# Fitting a nanobody to the end of a helix

How does a protein grip a helix whose greasy patches lie among charged side chains? Leucines offer a surface to bury, but covering them brings a binder close to acids and bases that need either water or a partner. That is the problem posed by our target, a Peptidase S74 domain-containing protein from Marseilleviridae, or possibly just one domain of it.

The target sequence: MENARELDVDTEKLQNISVKTYELGGVKDYGIVPSELEEIFPELVVKNAKGEAVGIRHLSLISLLLAEVQRLSKKLDELE

The starting nanobody: EVQLVESGGGLVQAGGSLRLSCVASGITVRTAELAWYRQPPGNERDWVATIYQILTKEADSVKGRFTVSRDNAKNTLYLQMNSLEPEDTATYYCWDKKNNIWGQGTLVTVSS

Predicted structure:
Amino acid sequence: MENARELDVDTEKLQNISVKTYELGGVKDYGIVPSELEEIFPELVVKNAKGEAVGIRHLSLISLLLAEVQRLSKKLDELE
Amino acid sequence: EVQLVESGGGLVQAGGSLRLSCVASGITVRTAELAWYRQPPGNERDWVATIYQILTKEADSVKGRFTVSRDNAKNTLYLQMNSLEPEDTATYYCWDKKNNIWGQGTLVTVSS
């Protein structure tokens, strides 16, 4: 880990992500569509050689989710 | 332009219930920080409740009796008021914090 510094990302944008129910080979599952995520948070998207959105950087998403929980916790204390 | 229009006020007996509405235009209630305030006759405006994303908070004086909520499809903020008391008599306003815009108010009168 090089050049660590304070988070400079707008984690409020995570509130716009849609979580989907889908089927793959007849099996029900849950997830986020990479092409939809790209319109909200392109740096969390993994692309193939053709530039198509095919995956999600899940570990980075977890860290940003923690930051968003912390932001909301602080905001709750500030509501009047 | 941002516009907030309150409705649902009226005369109600103590112990009764009312639901106030605040229809918004020019903002999206899903993401906005919106609040209810009330102004009793001859007094200052007092904070009642706030909603922001998944967060809600109510003033101690109304906690357990009043609930703030919204309907994103109708772009509308609500205040459900239960177990009303004469001290709840006031003009109720909705407020958009970001733009500092108030509605015109709706009068609630609670009689004994």
């Amino acid at each position: 880990m090089e050049n660590a510094r304070e988070l400079d990302v707008d984690t409020e944008k995570l509130q716009n992500i849609s979580v989907k129910t889908y089927e793959l080979g007849g099996v029900k599952d849950y997830g986020i569509v990479p092409s939809e995520l790209e319109e909200i948070f392109p740096e969390l998207v993994v692309k193939n050689a053709k530039g198509e959105a095919v995956g999600i950087r899940h570990l980075s998403l977890i860290s940003l989710l923690l930051a968003e929980v912390q932001r909301l916790s602080k905001k709750l204390d500030e509501l009047e | 332009e941002v516009q907030l229009v309150e409705s649902g006020g009226g005369l109600v007996q103590a112990g009764g219930s009312l639901r106030l509405s605040c229809v918004a235009s020019g903002i999206t209630v899903r993401t906005a920080e919106l609040a209810w305030y009330r102004q009793p006759p001859g007094n200052e405006r007092d904070w009642v409740a706030t909603i922001y994303q998944i967060l809600t908070k109510e003033a101690d004086s109304v906690k357990g009796r009043f609930t703030v909520s919204r309907d994103n499809a109708k772009n509308t903020l609500y205040l459900q008021m239960n177990s009303l008391e004469p001290e709840d008599t006031a003009t109720y306003y909705c407020w958009d914090k970001k733009n500092n815009i108030w509605g015109q108010g709706t009068l609630v009168t609670v009689s004994s």

Every structure and binding effect we discuss comes from computation, and none has been measured. Residues are numbered sequentially along each chain, without an antibody numbering scheme.

At the outset, the binder's CDR2 loop lies against target residues L72, K75, L76 and L79, near the C-terminus, and reaches across to E12 and Q15. A script chooses the substitutions and applies them to the best design so far, which we call the parent.

## Round 1: Y52F and Q53S

The predicted consequence of Y52F with Q53S is much weaker binding. In the parent, both CDR2 residues hydrogen-bond to the target's E12 and R71, while Y52 rests against K75 and Q53 against Q15. Phenylalanine lacks the hydroxyl, serine has less reach, and the variant finds no reliable pose. Lost hydrogen bonds are a plausible cause, but we cannot divide the blame.

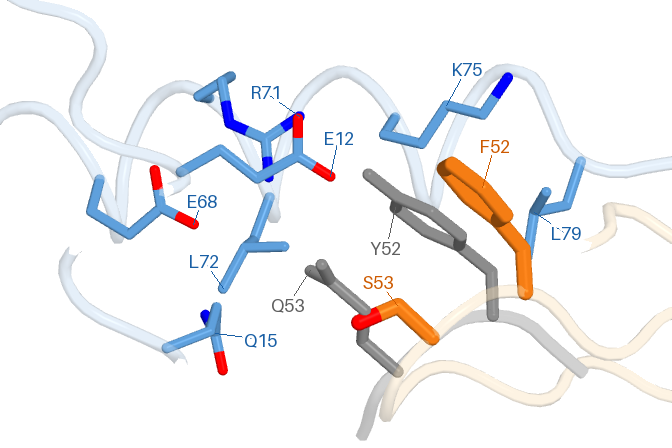
Y52F and Q53S near target E12, Q15, R71 and K75, with old side chains gray, new ones orange and target residues blue. In every panel, a dashed line is a polar contact in that particular model; the description keeps to bonds found in a majority of the models.

## Round 2: I54Y

The I54Y substitution sharply reduces predicted affinity. The binder's I54, in CDR2, sits against the target's L72, one aliphatic side chain on another. With tyrosine, no dependable complex emerges, perhaps because a broad ring fits this spot poorly.

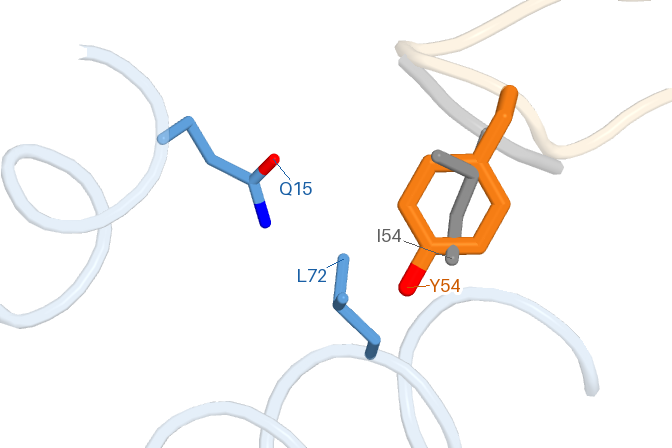
I54Y beside target Q15 and L72.

## Round 3: Y52E

Next we evaluate Y52E, which is modelled to bind far more weakly than the parent. A glutamate might seem suited to the target's R71 and K75, but it gives up the tyrosine ring and puts negative charge near E12. Either could explain why its placement becomes uncertain.

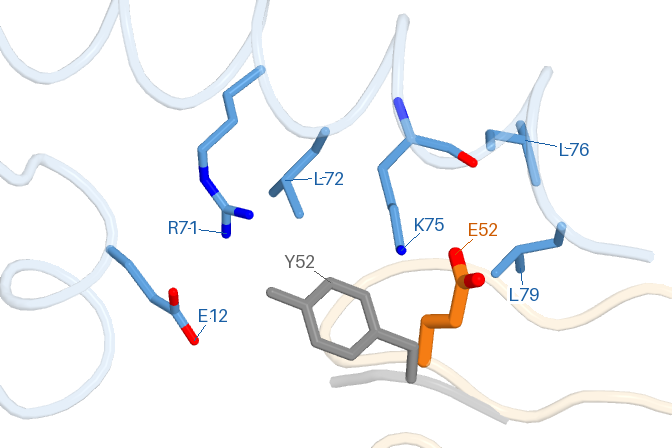
Y52E laid onto the parent's pose, near target E12, R71 and K75.

## Round 4: T50A and T56S

The computed verdict on T50A with T56S is improved binding. Both trim CDR2 side chains. A50 still packs against the target's L79, while S56 only grazes L76, where threonine brushed L79 too.

The larger changes lie elsewhere. The binder's framework Y37 gains a hydrogen bond to the backbone of L79, and its E33 now leans on L79, though close to the like charge of the target's E78. Hydrogen bonds disappear from binder R30 to target N16, from W47 to the E80 backbone, and from Y52 to E12. Smaller side chains may let the helix settle differently, but neither can be credited alone. We carry both forward.

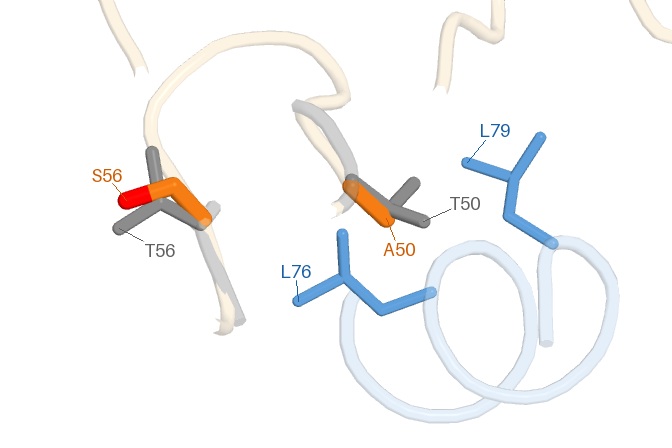
T50A and T56S near target L76 and L79, with the old binder laid onto the new pose.

## Round 5: K57Y

K57Y brings a steep fall in predicted binding. In the current parent, this CDR2 lysine forms salt bridges with the target's D77 and E80. Tyrosine cannot supply a positive charge to that acidic end, which probably explains the lack of a convincing pose.

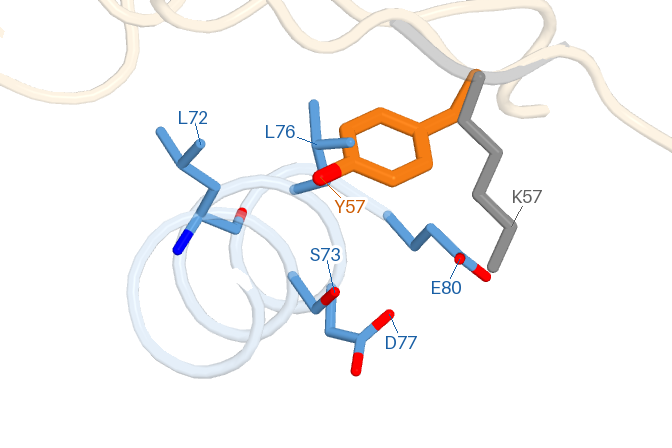
K57Y laid onto the parent's pose, near target L76, D77 and E80.

## Round 6: Y52R

The Y52R substitution is expected to lower affinity greatly. The binder's Y52 now hydrogen-bonds to the target's R71 and lies against L72 and K75. Arginine would add a positive charge between basic neighbors while removing the ring, and the model cannot dock it reliably.

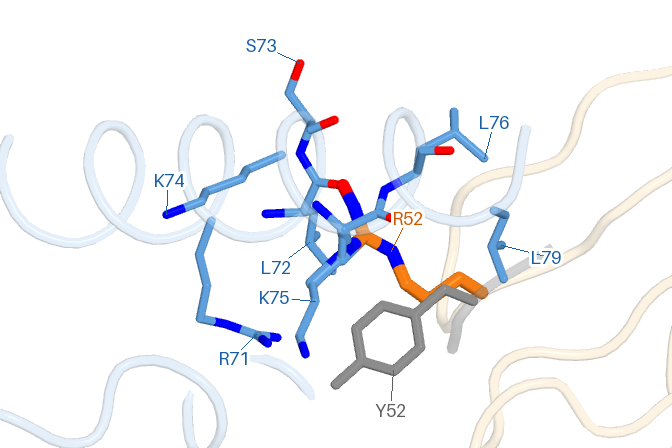
Y52R among target R71, L72 and K75.

## Round 7: Y52N

With Y52N, the binder is again predicted to hold far more weakly than the parent, and its pose is unresolved. Asparagine is neutral and can hydrogen-bond, so unwanted charge cannot explain every loss here. It is probably too short to reach the target's R71 and cover L72 and K75 as tyrosine does.

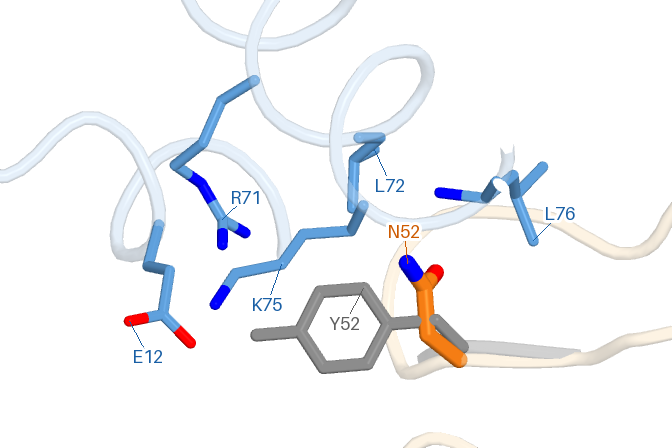
Y52N laid onto the parent's pose, near target R71, L72 and K75.

## Round 8: E33Q

For E33Q, the predicted verdict is stronger binding. The glutamate in CDR1 makes a salt bridge with the target's K75, but also sits near the acidic E78. Glutamine keeps the contact with L79, packs against K75, and hydrogen-bonds to both the K75 backbone and E78.

Notice that we have given up a salt bridge. The likely compensation is that an amide of nearly the same shape turns a repelling neighbor into a partner. Q33 joins the parent.

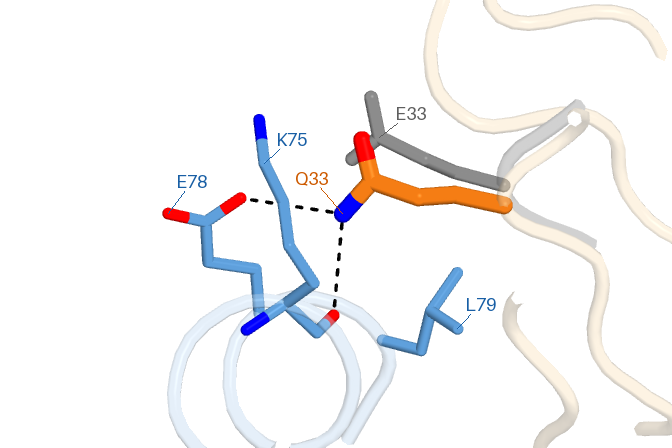
E33Q beside target K75, E78 and L79.

## Round 9: Y52R and S56E

Combining Y52R with S56E weakens modelled binding drastically and leaves no trustworthy pose. The binder loses the tyrosine's contacts with target R71, L72 and K75, and gains an acid where serine skimmed L76. Y52R was already damaging alone, so we learn little about E56, except that it offers no rescue.

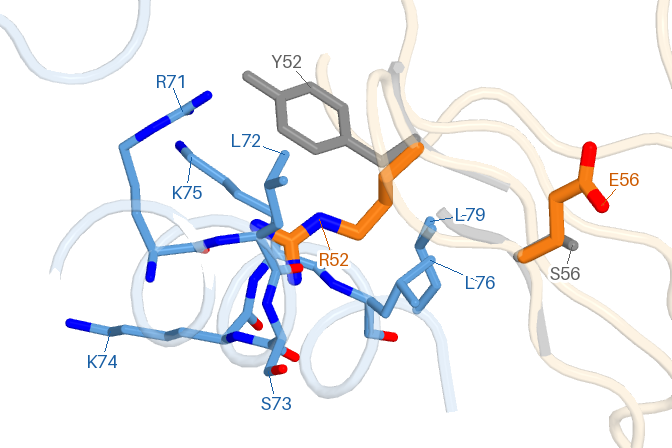
Y52R and S56E laid onto the parent's pose, near target R71, L72, K75 and L76.

## Round 10: L55M

The L55M substitution is roughly neutral for predicted affinity. Like the leucine at this CDR2 position, methionine nestles against the target's L72 and L76. The patch seems to accept either hydrophobic shape, and with no clear gain the parent keeps L55.

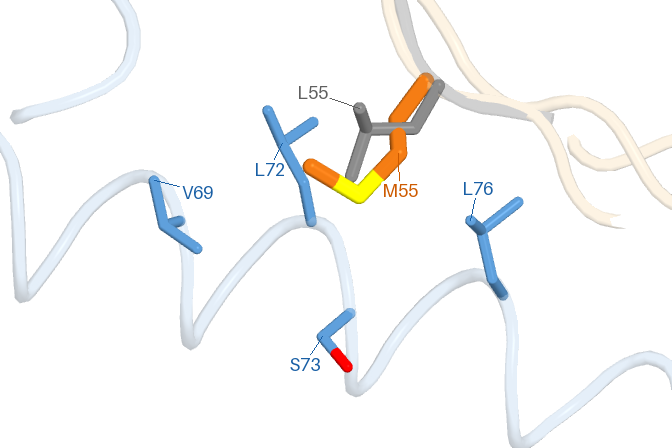
L55M beside target L72 and L76.

## Round 11: K97I

We evaluate K97I and find a binder predicted to be much weaker than the parent. The CDR3 lysine lies along the target's E78 and L79, whereas isoleucine makes no lasting contact. The binder's Q33 also loses its packing on K75 and its hydrogen bonds to the K75 backbone and E78. The long lysine may therefore help hold the helix where Q33 can engage it.

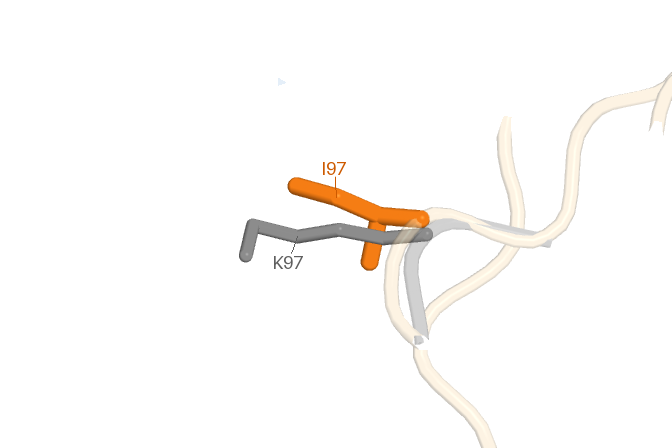
K97I, with the old binder laid onto the new pose and no target residue near enough to draw.

## Round 12: I54F

The modelled verdict on I54F is reduced binding. The binder's isoleucine touches both Q15 and L72 on the target, and phenylalanine keeps only Q15. The drop is milder than tyrosine caused in an earlier parent, but both results suggest that rings meet L72 less well than a compact, branched side chain.

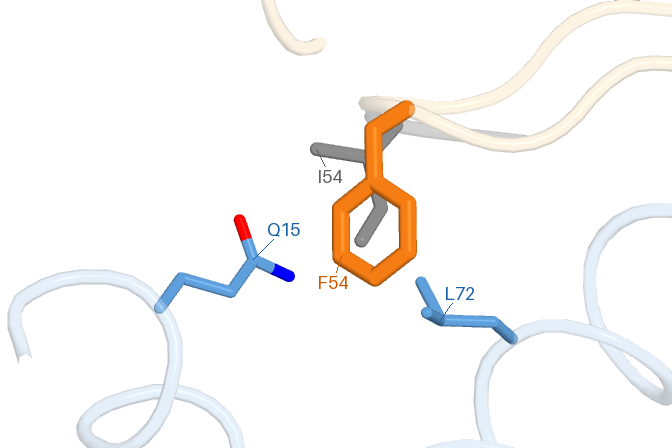
I54F beside target Q15 and L72.

## Round 13: L34Y

The expected consequence of L34Y is a large loss of binding. This CDR1 leucine has only a glancing contact with the target's L79, and tyrosine has no persistent contact at all, which hardly explains the size of the effect. Position 34 usually faces into a nanobody's core, so a bulkier residue might disturb the binder itself.

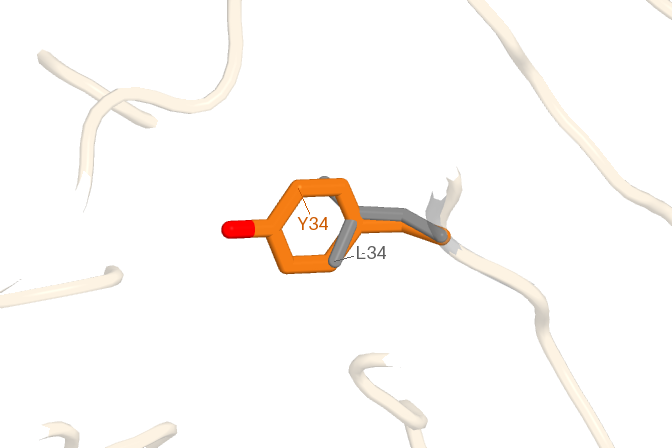
L34Y, with the old binder laid onto the new pose and no target residue within drawing range.

## Round 14: Q33K

The Q33K substitution severely reduces computed affinity, with no settled binding geometry. Lysine could in principle pair with the target's E78, but it would also approach K75 and displace the amide that bonds to both. With opposite charges flanking this position, neutral glutamine seems to fit better than either glutamate or lysine.

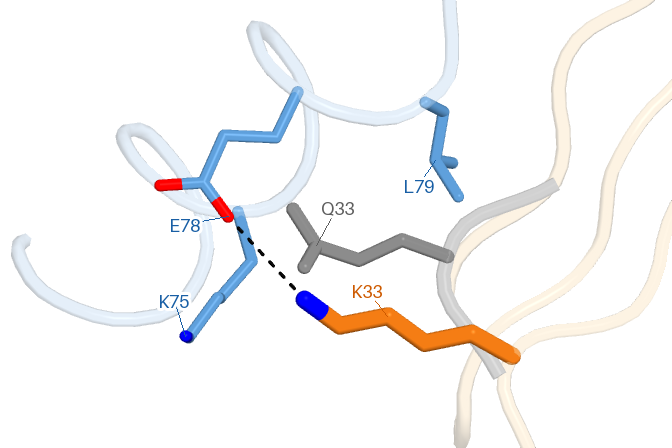
Q33K beside target K75, E78 and L79.

## Round 15: S56D

Now take S56D, which is predicted to bind far less well than the parent. The binder's serine only brushes the target's L76, yet with aspartate the pose becomes doubtful. The contacts do not account for this, although a negative charge may be unwelcome near the target's acidic end.

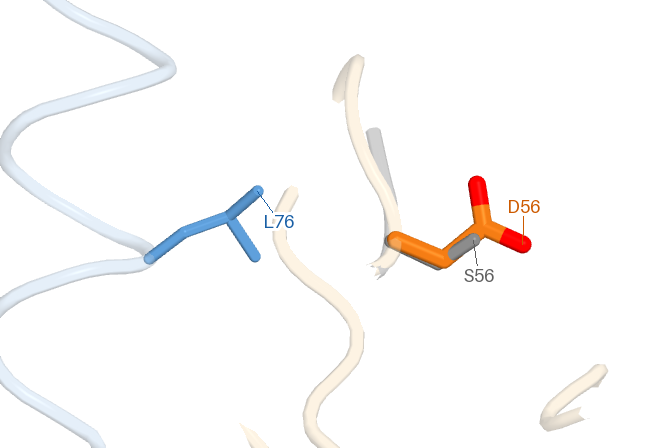
S56D laid onto the parent's pose, near target L76.

## Round 16: Q33R and A50T

The verdict on Q33R with A50T is much poorer predicted binding, without a credible pose. Arginine replaces the amide that engages the target's K75 and E78, and threonine restores bulk against L79. The lysine result makes arginine the likelier culprit, especially as the starting design tolerated T50, but this round cannot separate them.

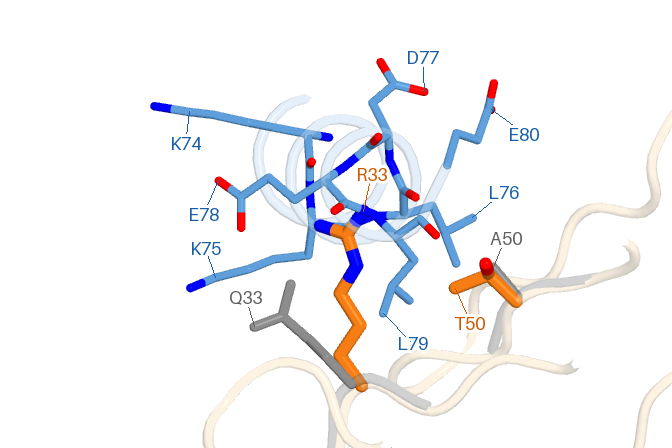
Q33R and A50T laid onto the parent's pose, near target K75, E78 and L79.

## Round 17: L55V

L55V strengthens binding in the prediction. Valine touches the same target residues as leucine, L72 and L76, so the contacts alone do not explain the gain. A shorter, less flexible hydrophobic side chain may seat more snugly between them. V55 goes into the parent.

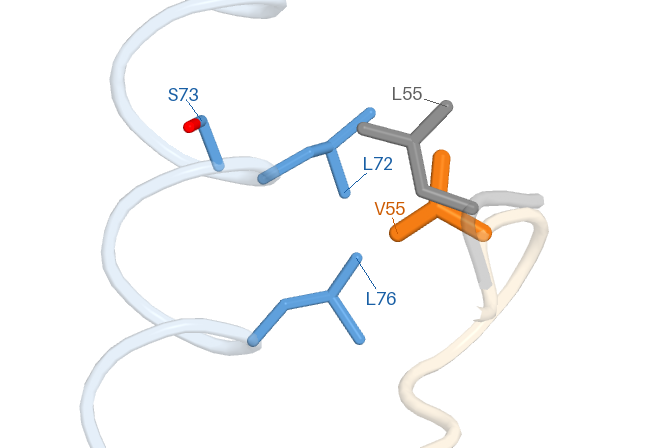
L55V beside target L72 and L76.

## Round 18: V55S

The V55S substitution causes a large drop in expected affinity, and the binder can no longer be placed with confidence. Serine is small and polar, and presumably fails to cover the target's L72 and L76 as valine, leucine and methionine all do. We keep valine.

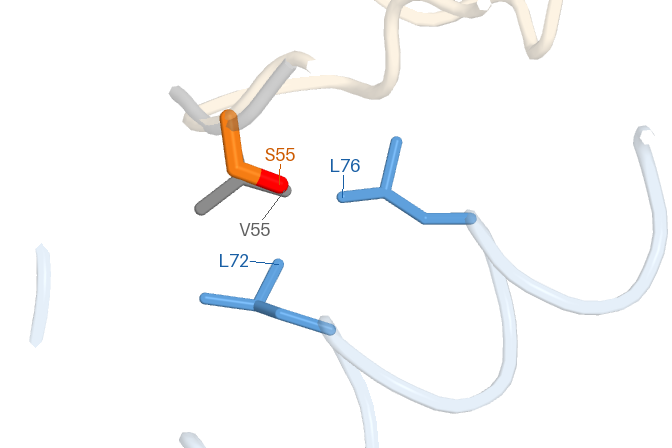
V55S laid onto the parent's pose, near target L72 and L76.

## What this target wants

The best design is the one from round 17, carrying E33Q, T50A, L55V and T56S. It is predicted to bind far better than the starting nanobody, although confidence in its modelled interface is only moderate.

Its sequence: EVQLVESGGGLVQAGGSLRLSCVASGITVRTAQLAWYRQPPGNERDWVAAIYQIVSKEADSVKGRFTVSRDNAKNTLYLQMNSLEPEDTATYYCWDKKNNIWGQGTLVTVSS

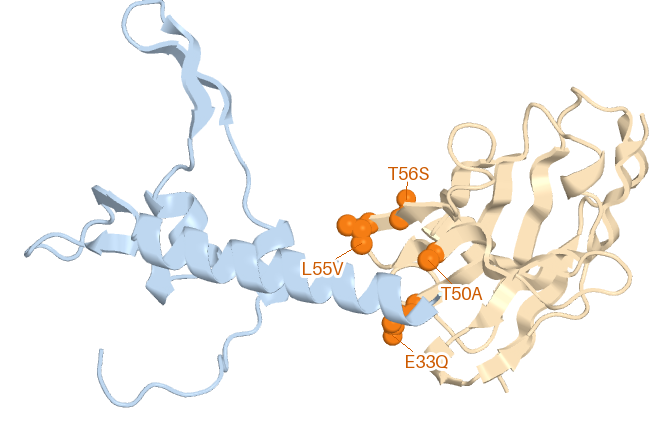
The whole final complex, with the target pale blue, the binder pale orange and side chains that differ from the start as orange spheres.

The predictions favor compact aliphatic side chains over the target's leucines, with binder I54 on L72 and V55 across L72 and L76. The target's L79 is surrounded by binder Q33, A35, A50, W95 and K97, while Y37 bonds to its backbone and W47 rests on E80. Small, neutral residues at binder positions 50 and 56 are favored as a pair.

Around that core, the predictions favor closely matched polar groups. Binder Y52 offers a ring to R71, L72 and K75 and a hydrogen bond to R71, while Q53, never varied alone, bonds to E12, Q15 and R71. Position 33 prefers a neutral amide between K75 and E78. K57 answers the charges of D77 and E80, and K97 reaches along E78 and L79.

On the same computed evidence, avoid replacing Y52 or either of those lysines. Avoid aromatic rings at 54, tyrosine at 34, serine at 55, aspartate at 56, and charge at 33, especially a positive one.